Interviewer: What is the target, and where does the binder sit?

Designer: The target is the protein component of ribonuclease P, the enzyme that trims the 5′ leader from precursor tRNA. The binder is a nanobody, and its site consists mostly of loops, edged by helix and strand. All structures and outcomes here are computed predictions, not measurements.

Interviewer: These are the sequences, each numbered sequentially rather than by an antibody scheme.

Target: MLPAAHRMRRSDQFGQTVRTGVRTGKSTMVVHMTLNPESHDVPLVGFVVSKAVGNAVTRNLVKRRLRALSRAQLPTFPTGSHVVVRALPQAARSDFGQLELDFAACLRRNQRLLHQ

Starting nanobody: EVQLVESGGGVVQPGRSLRLSCAASGFGVYWQNMHWVRQAPGKGLEWIGNIYVRGKIYYNPSLKSLVTISRDDSTNTLYLQMNSLRAEDTAIYYCARGGGFSPSSGYKNMKFHSWGKGTLVTVSS

A model of the two together, with the target as the first chain:
């Protein structure tokens, strides 16, 4: 479960992250990431799971899995980062292991893109 | 799992210099707001300084002339160089990882995600 302090809630935060962040797409998801390098704030993570992914039961399952993956990787998220994870329809048809591989790959590439 | 291991402490004479190390695992020091903190015997915690993502460094103004923070991303290690040591610099020195701390709000609310076990520095003639 992703701690409440790390949950992105505001729509302007989602918008800014998606519009200005680096992004990486895989078959099951797209991950957007921004970084404020002088922030002391904890990382924030938001999830976008639209009706294209499935019915409410399916969307809740996908969201729960993405929260678990984000919880496990929180120590690696940069201080001052905002991360938005958008599920693609394939996420509903993929097992947890495929989601885990895609998430890790997206995070690695996004960090590489943010490195200066 | 996140781990922070301080080293380089010991007994040192006044006026001498000492460099402390903090070896990190489970995360990259480049990507975290990293801190040095100390605790003198019988005293509270004192924030020494931090280094932000991409390397901007802030110091406690009362210690700024005595200390230098640096890091080596290739060895994933944070350093504290201390010069002209005095008896009052005797303390356990900790490195810490995290957010929830702001230099502008002062050093009184030190909510770090991870701490090392510390390394003891004793300044004695």
């Amino acid at each position: 479960m992703l701690p409440a302090a790390h949950r992105m809630r505001r729509s302007d935060q989602f918008g800014q992250t998606v519009r200005t962040g680096v992004r990486t797409g895989k078959s099951t998801m797209v991950v957007h990431m921004t970084l404020n390098p002088e922030s002391h704030d904890v990382p924030l993570v938001g999830f976008v799971v639209s009706k294209a992914v499935g019915n409410a039961v399916t969307r809740n399952l996908v969201k729960r899995r993405l929260r678990a993956l984000s919880r496990a990787q929180l120590p690696t998220f940069p201080t001052g980062s905002h991360v938005v994870v958008r599920a693609l329809p394939q996420a509903a048809r993929s097992d947890f292991g495929q989601l885990e591989l895609d998430f890790a790959a997206c995070l690695r590439r996004n960090q590489r893109l943010l490195h200066q | 799992e996140v781990q922070l291991v301080e080293s380089g402490g010991g007994v040192v004479q006044p006026g001498r210099s000492l460099r402390l190390s903090c070896a990190a695992s489970g995360f990259g020091v480049y990507w975290q707001n990293m801190h040095w903190v100390r605790q003198a015997p019988g005293k509270g915690l004192e924030w020494i300084g931090n280094i932000y993502v991409r390397g901007k460094i802030y110091y406690n103004p009362s210690l700024k002339s005595l200390v230098t923070i640096s890091r080596d991303d290739s060895t994933n290690t944070l350093y504290l160089q201390m010069n002209s040591l005095r008896a009052e610099d005797t303390a356990i020195y900790y490195c810490a990882r995290g957010g929830g701390f702001s230099p502008s709000s002062g050093y009184k609310n030190m909510k770090f995600h991870s701490w090392g076990k510390g390394t003891l520095v004793t300044v004695s003639s």

How do they meet?

Designer: In the binder's CDR1, W31 lies against target L35, P78, Q111, L114 and H115, while Q32 and N33 hydrogen-bond along target P75 to T79. CDR2 faces the target loop from P37 to H40, and CDR3 also reaches H40. Each step makes substitutions in the incumbent, the best binder so far.

Interviewer: What does Y52→G/V53→I do?

Designer: Computed binding goes down sharply. In CDR2, Y52 rests on target E38 and H40, and V53 on target P37. Glycine removes a ring and isoleucine adds bulk, but the variant cannot be placed reliably, and either could be responsible.

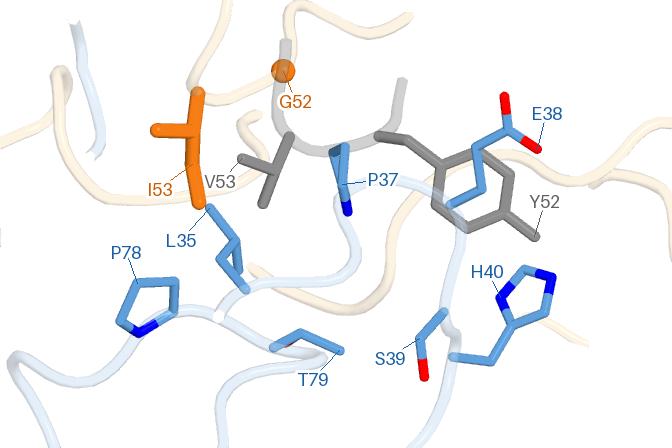
Y52→G/V53→I near target P37, E38 and H40, with old side chains gray, new ones orange and target residues blue. Only one of the repeated predictions is pictured each time, with dashes for its possible hydrogen bonds; a bond that most other predictions lack is treated as absent in the text.

Interviewer: And N33→S/Y52→N?

Designer: It is predicted to bind far worse, with no dependable arrangement on the target. Binder N33 normally touches target T79 and bonds to it through its own backbone. Serine could keep that bond, whereas asparagine cannot match the broad face of Y52, so I suspect position 52.

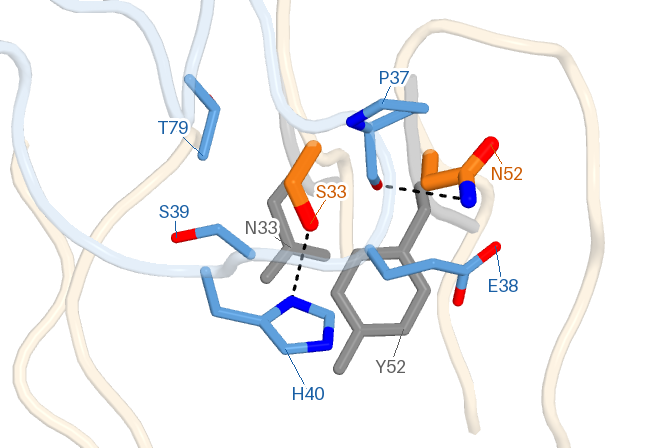
N33→S/Y52→N beside target E38, H40 and T79.

Interviewer: What about F27→L/R54→Y?

Designer: The pair is predicted to destabilize the complex greatly, leaving its geometry uncertain. In the incumbent, F27 of CDR1 only grazes target P75, while R54 of CDR2 lies on target P37 and hydrogen-bonds to the L114 backbone. A rigid tyrosine may be unable to do both.

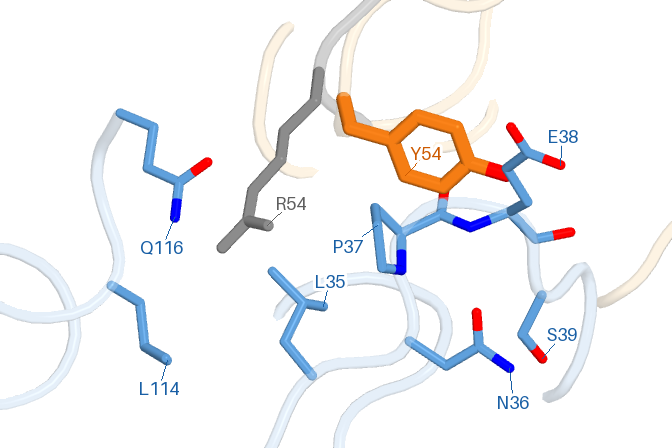
R54→Y, with the variant laid onto the earlier design's pose, near target P37, L114 and Q116.

Interviewer: How does G26→N/Q32→V fare?

Designer: Computed binding falls steeply, and no clear pose emerges. G26 of CDR1 merely brushes target P75 and T76, but Q32 hydrogen-bonds to target T79 and the backbone of P75 and F77. Valine's side chain can make none of those bonds, a likely cost, although the substitutions are not separated.

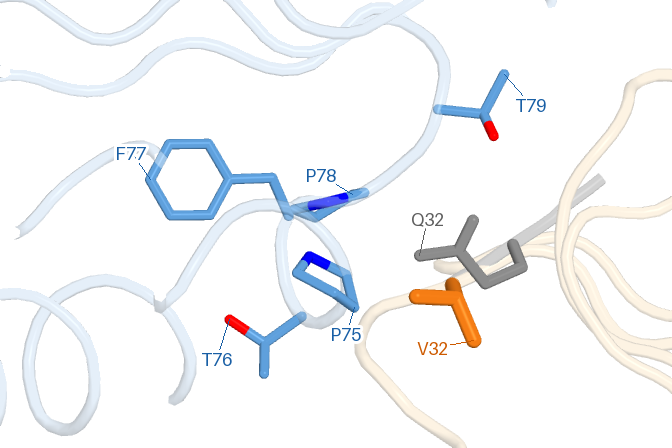
Q32→V beside target P75, F77 and T79.

Interviewer: What happens with R54→Y/F101→W?

Designer: It is predicted to bind much worse, without a trustworthy placement. F101 in CDR3 has only a glancing contact with target H40. Both variants carrying R54→Y fare badly, which casts suspicion on losing the arginine without isolating it.

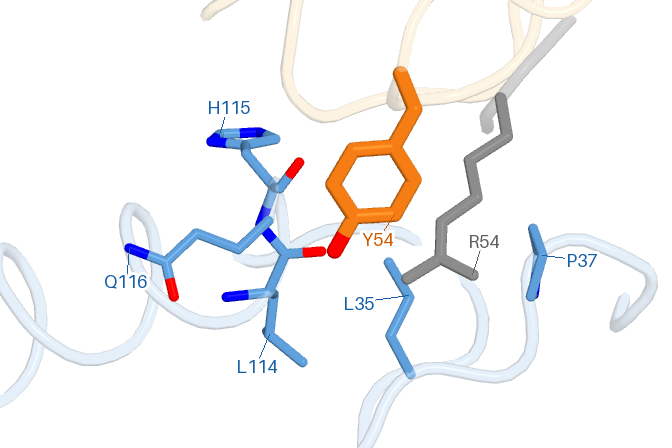
R54→Y among target L35, P37 and L114.

Interviewer: And V53→Y alone?

Designer: That is predicted to be strongly destabilizing. The binder's compact valine sits against target P37, and there may be no room for a tyrosine ring. The variant's structure is too uncertain to confirm a clash. The starting design remains the incumbent.

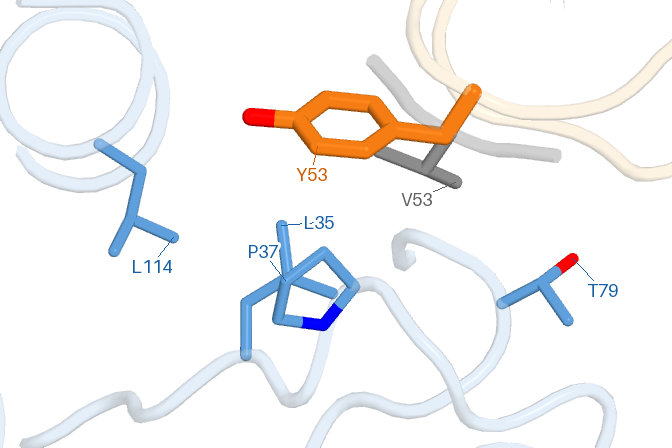
V53→Y near target L35, P37, T79 and L114.

Interviewer: What does H113→Q do?

Designer: Computed binding goes up by a large margin. H113 in CDR3 has no consistent contact, whereas glutamine settles against target V42. Its flexible side chain may reach a surface that the ring cannot. This becomes the incumbent, and Q113 is carried forward.

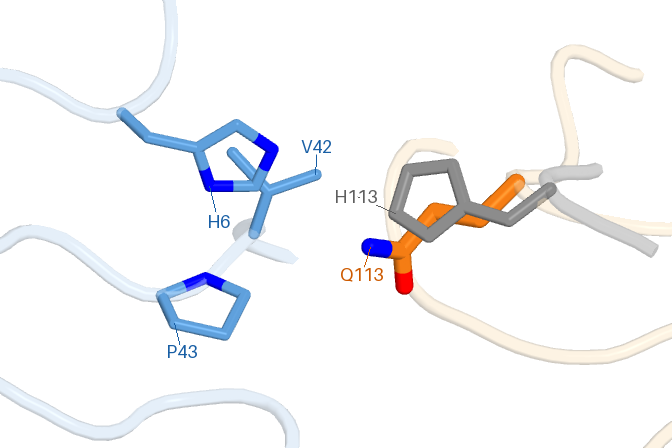
H113→Q near target H6, V42 and P43.

Interviewer: On that background, what about Y30→F/Y52→G/V53→I?

Designer: It is predicted to bind far worse and has no reliable pose. The incumbent's Y30 touches target H115 and hydrogen-bonds to the Q116 backbone, and its Y52 now hydrogen-bonds to target H40 as well. Phenylalanine lacks the hydroxyl of Y30, but the CDR2 pair has already done badly without it, so Y30→F cannot be judged.

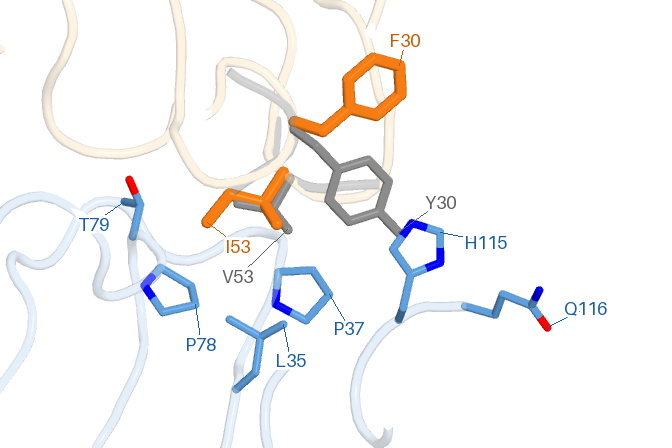
Y30→F/V53→I, with the variant laid onto the earlier design's pose, near target P37, H115 and Q116.

Interviewer: And G28→E/R97→K?

Designer: Computed binding is essentially unchanged. Position 28 in CDR1 makes no lasting contact either way. In CDR3, R97 only skims target P75, while lysine rests on it and hydrogen-bonds to its backbone. Binder P103 loses contact with target H40, perhaps offsetting that. The incumbent stays.

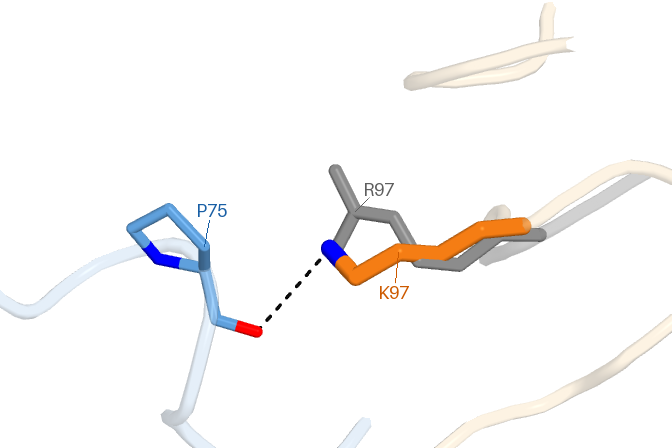
R97→K beside target P75.

Interviewer: What comes of N33→S/Y52→F?

Designer: This step is predicted to stabilize the complex. Serine keeps the contacts with target T79. Phenylalanine gives up the hydrogen bond to target H40 but lies along P37, E38, S39 and H40, so the ring may fit more closely without its hydroxyl. Binder F101 trades a backbone bond to H40 for packing, and S102 loses its contact there. Both substitutions enter the incumbent.

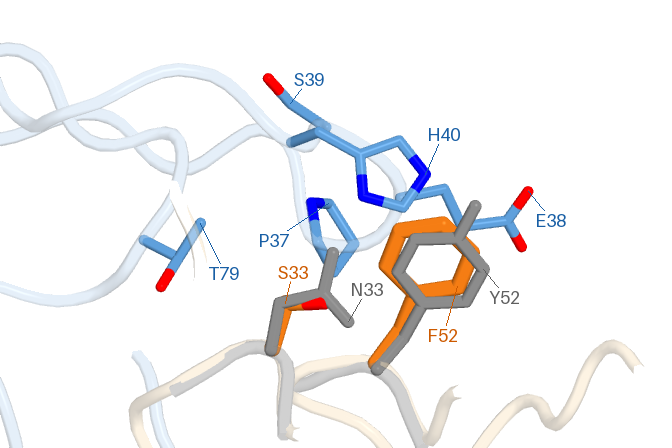
N33→S/Y52→F with target P37 through H40 and T79.

Interviewer: How about Y30→N/N50→R/K56→R?

Designer: Computed binding drops a long way, with no convincing placement. Y30→N removes the ring lying on target H115. In CDR2, N50 scarcely reaches target H40, and arginine might crowd it. K56→R keeps the charge that pairs with target E38 but alters its shape. The three effects cannot be untangled.

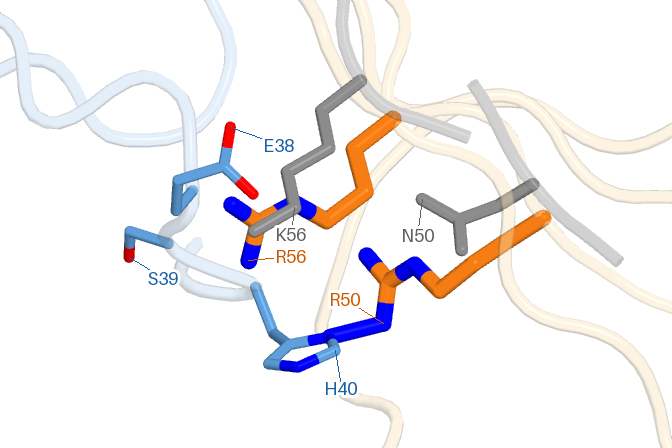
N50→R/K56→R near target E38, S39 and H40.

Interviewer: And R97→K by itself?

Designer: It is predicted to bind about equally well. Lysine again gains packing and a hydrogen bond at target P75, but binder Q113 loses target V42. That looks like an even trade, and the substitution is not kept.

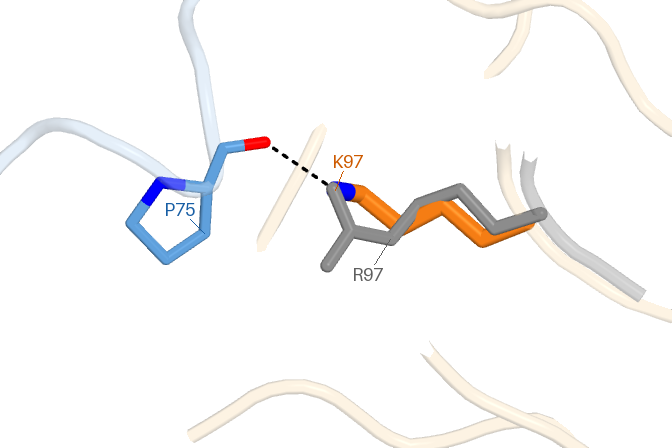
R97→K next to target P75.

Interviewer: What about F52→M/R97→K?

Designer: Computed binding holds level, so the incumbent stands. Methionine touches only target H40, binder K56 loses its salt bridge to target E38, and Q113 leaves V42. In return, binder Y58 meets H40 and K97 bonds to P75. A sizeable nonaromatic side chain thus seems tolerable at 52, at least in this pairing.

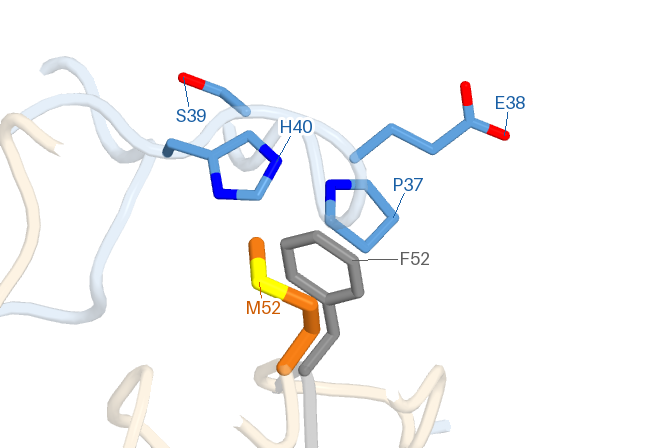
F52→M along target P37, E38, S39 and H40.

Interviewer: What does the reversal S33→N do?

Designer: It makes no appreciable difference to predicted binding and is not kept. Asparagine retains target T79 and adds a hydrogen bond to target H40, while binder V53 gains a backbone bond to target P37. These contacts don't explain the flat result. It does suggest that Y52→F accounts for the gain from N33→S/Y52→F.

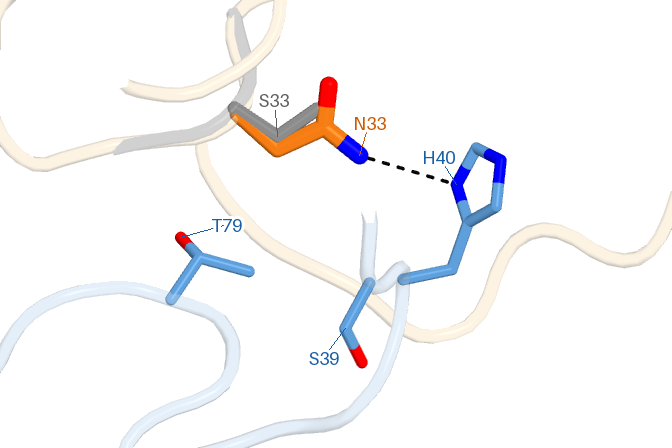
S33→N near target S39, H40 and T79.

Interviewer: And G28→E/S33→N/R97→K?

Designer: Together they are predicted to bind better, and all three join the incumbent. N33 hydrogen-bonds to target H40, K97 to the target's P75 backbone, and V53 to its P37 backbone. At H40, binder F101 swaps packing for a backbone bond and S102 regains contact, while Q113 loses target V42. E28 has no steady partner. Each substitution has appeared in a neutral step, so the benefit may depend on the combination.

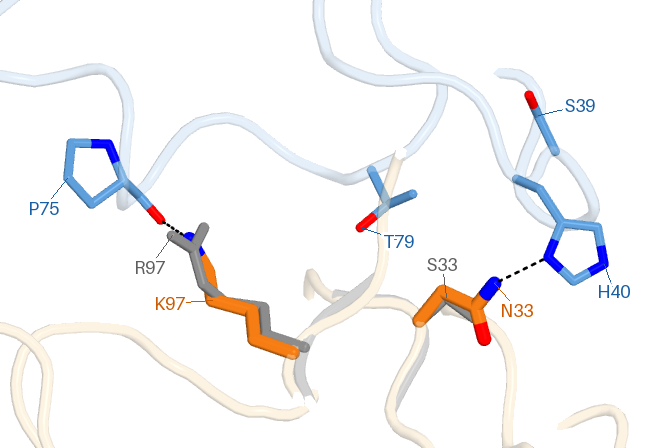
S33→N/R97→K with target H40, P75 and T79.

Interviewer: How does R54→L fare?

Designer: Computed binding goes down greatly. Leucine still touches target P37 but loses arginine's contact with Q116 and its hydrogen bond to the L114 backbone. The binder's V53 backbone bond and the packing of K56 and S102 also disappear. This single substitution suggests that the position needs both length and a hydrogen-bond donor to span two parts of the target.

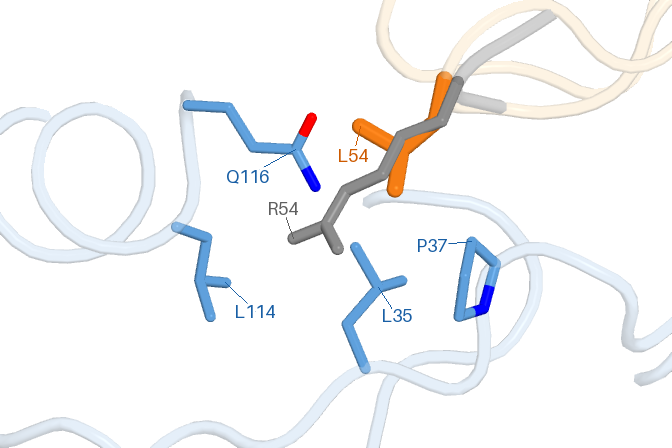
R54→L among target L35, P37, L114 and Q116.

Interviewer: And F52→G/F101→Y?

Designer: That is predicted to destabilize the complex severely. Y101 preserves the backbone bond to target H40, but G52 loses steady contact with the whole loop. Binder V53 comes away from target P37 and K56 stops packing against E38, though Y58 gains contact with H40. The missing ring at 52 is the likelier cause.

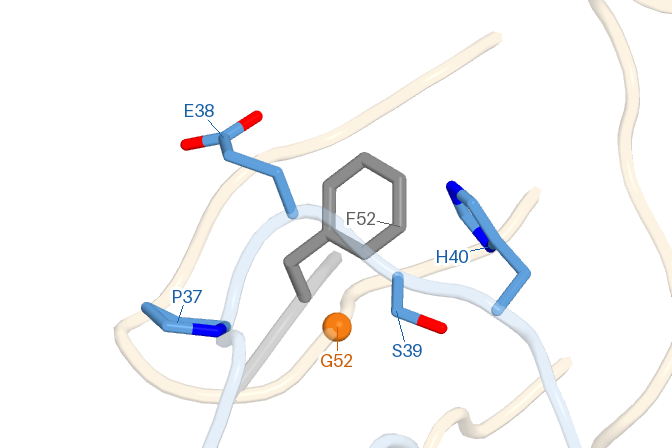
F52→G beside target P37, E38, S39 and H40.

Interviewer: Which design is best overall?

Designer: The one carrying G28→E/Y52→F/R97→K/H113→Q, with position 33 back at asparagine. It is predicted to bind far better than the start, and its interface is modelled with confidence.

Final nanobody: EVQLVESGGGVVQPGRSLRLSCAASGFEVYWQNMHWVRQAPGKGLEWIGNIFVRGKIYYNPSLKSLVTISRDDSTNTLYLQMNSLRAEDTAIYYCAKGGGFSPSSGYKNMKFQSWGKGTLVTVSS

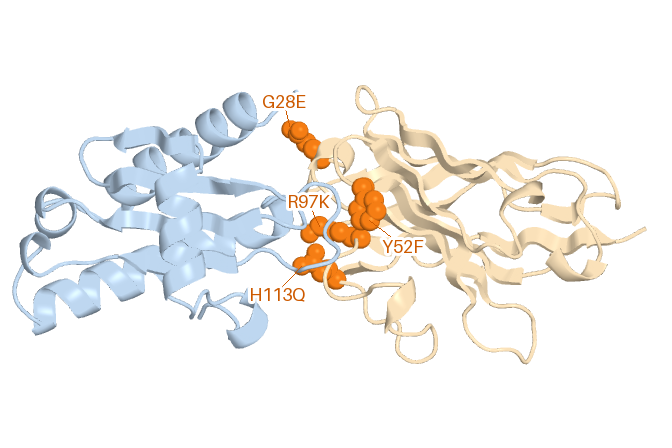
The whole final complex, with the target pale blue, the binder pale orange and side chains that differ from the start as orange spheres.

Interviewer: What does this target want from a binder?

Designer: The predictions favor a CDR1 with a large aromatic residue, W31, against the patch around target L35, P78 and L114, and a polar Q32 bonding to target P75, F77 and T79. The case for W31 rests on contacts alone. Either asparagine or serine serves at 33.

In CDR2, they favor a substantial hydrophobic side chain at 52, with phenylalanine covering the target loop most fully, a compact valine at 53, and arginine at 54 reaching from target P37 to L114. In CDR3, they favor backbone hydrogen bonds to target H40 and glutamine over histidine at 113, although its contact with target V42 does not persist. E28 and K97 feature in a gain only together, alongside N33 and F52.

They argue against tyrosine at 53 and leucine at 54. With less certainty, because those substitutions come with others, they also disfavor glycine or asparagine at 52, tyrosine at 54 and valine at 32.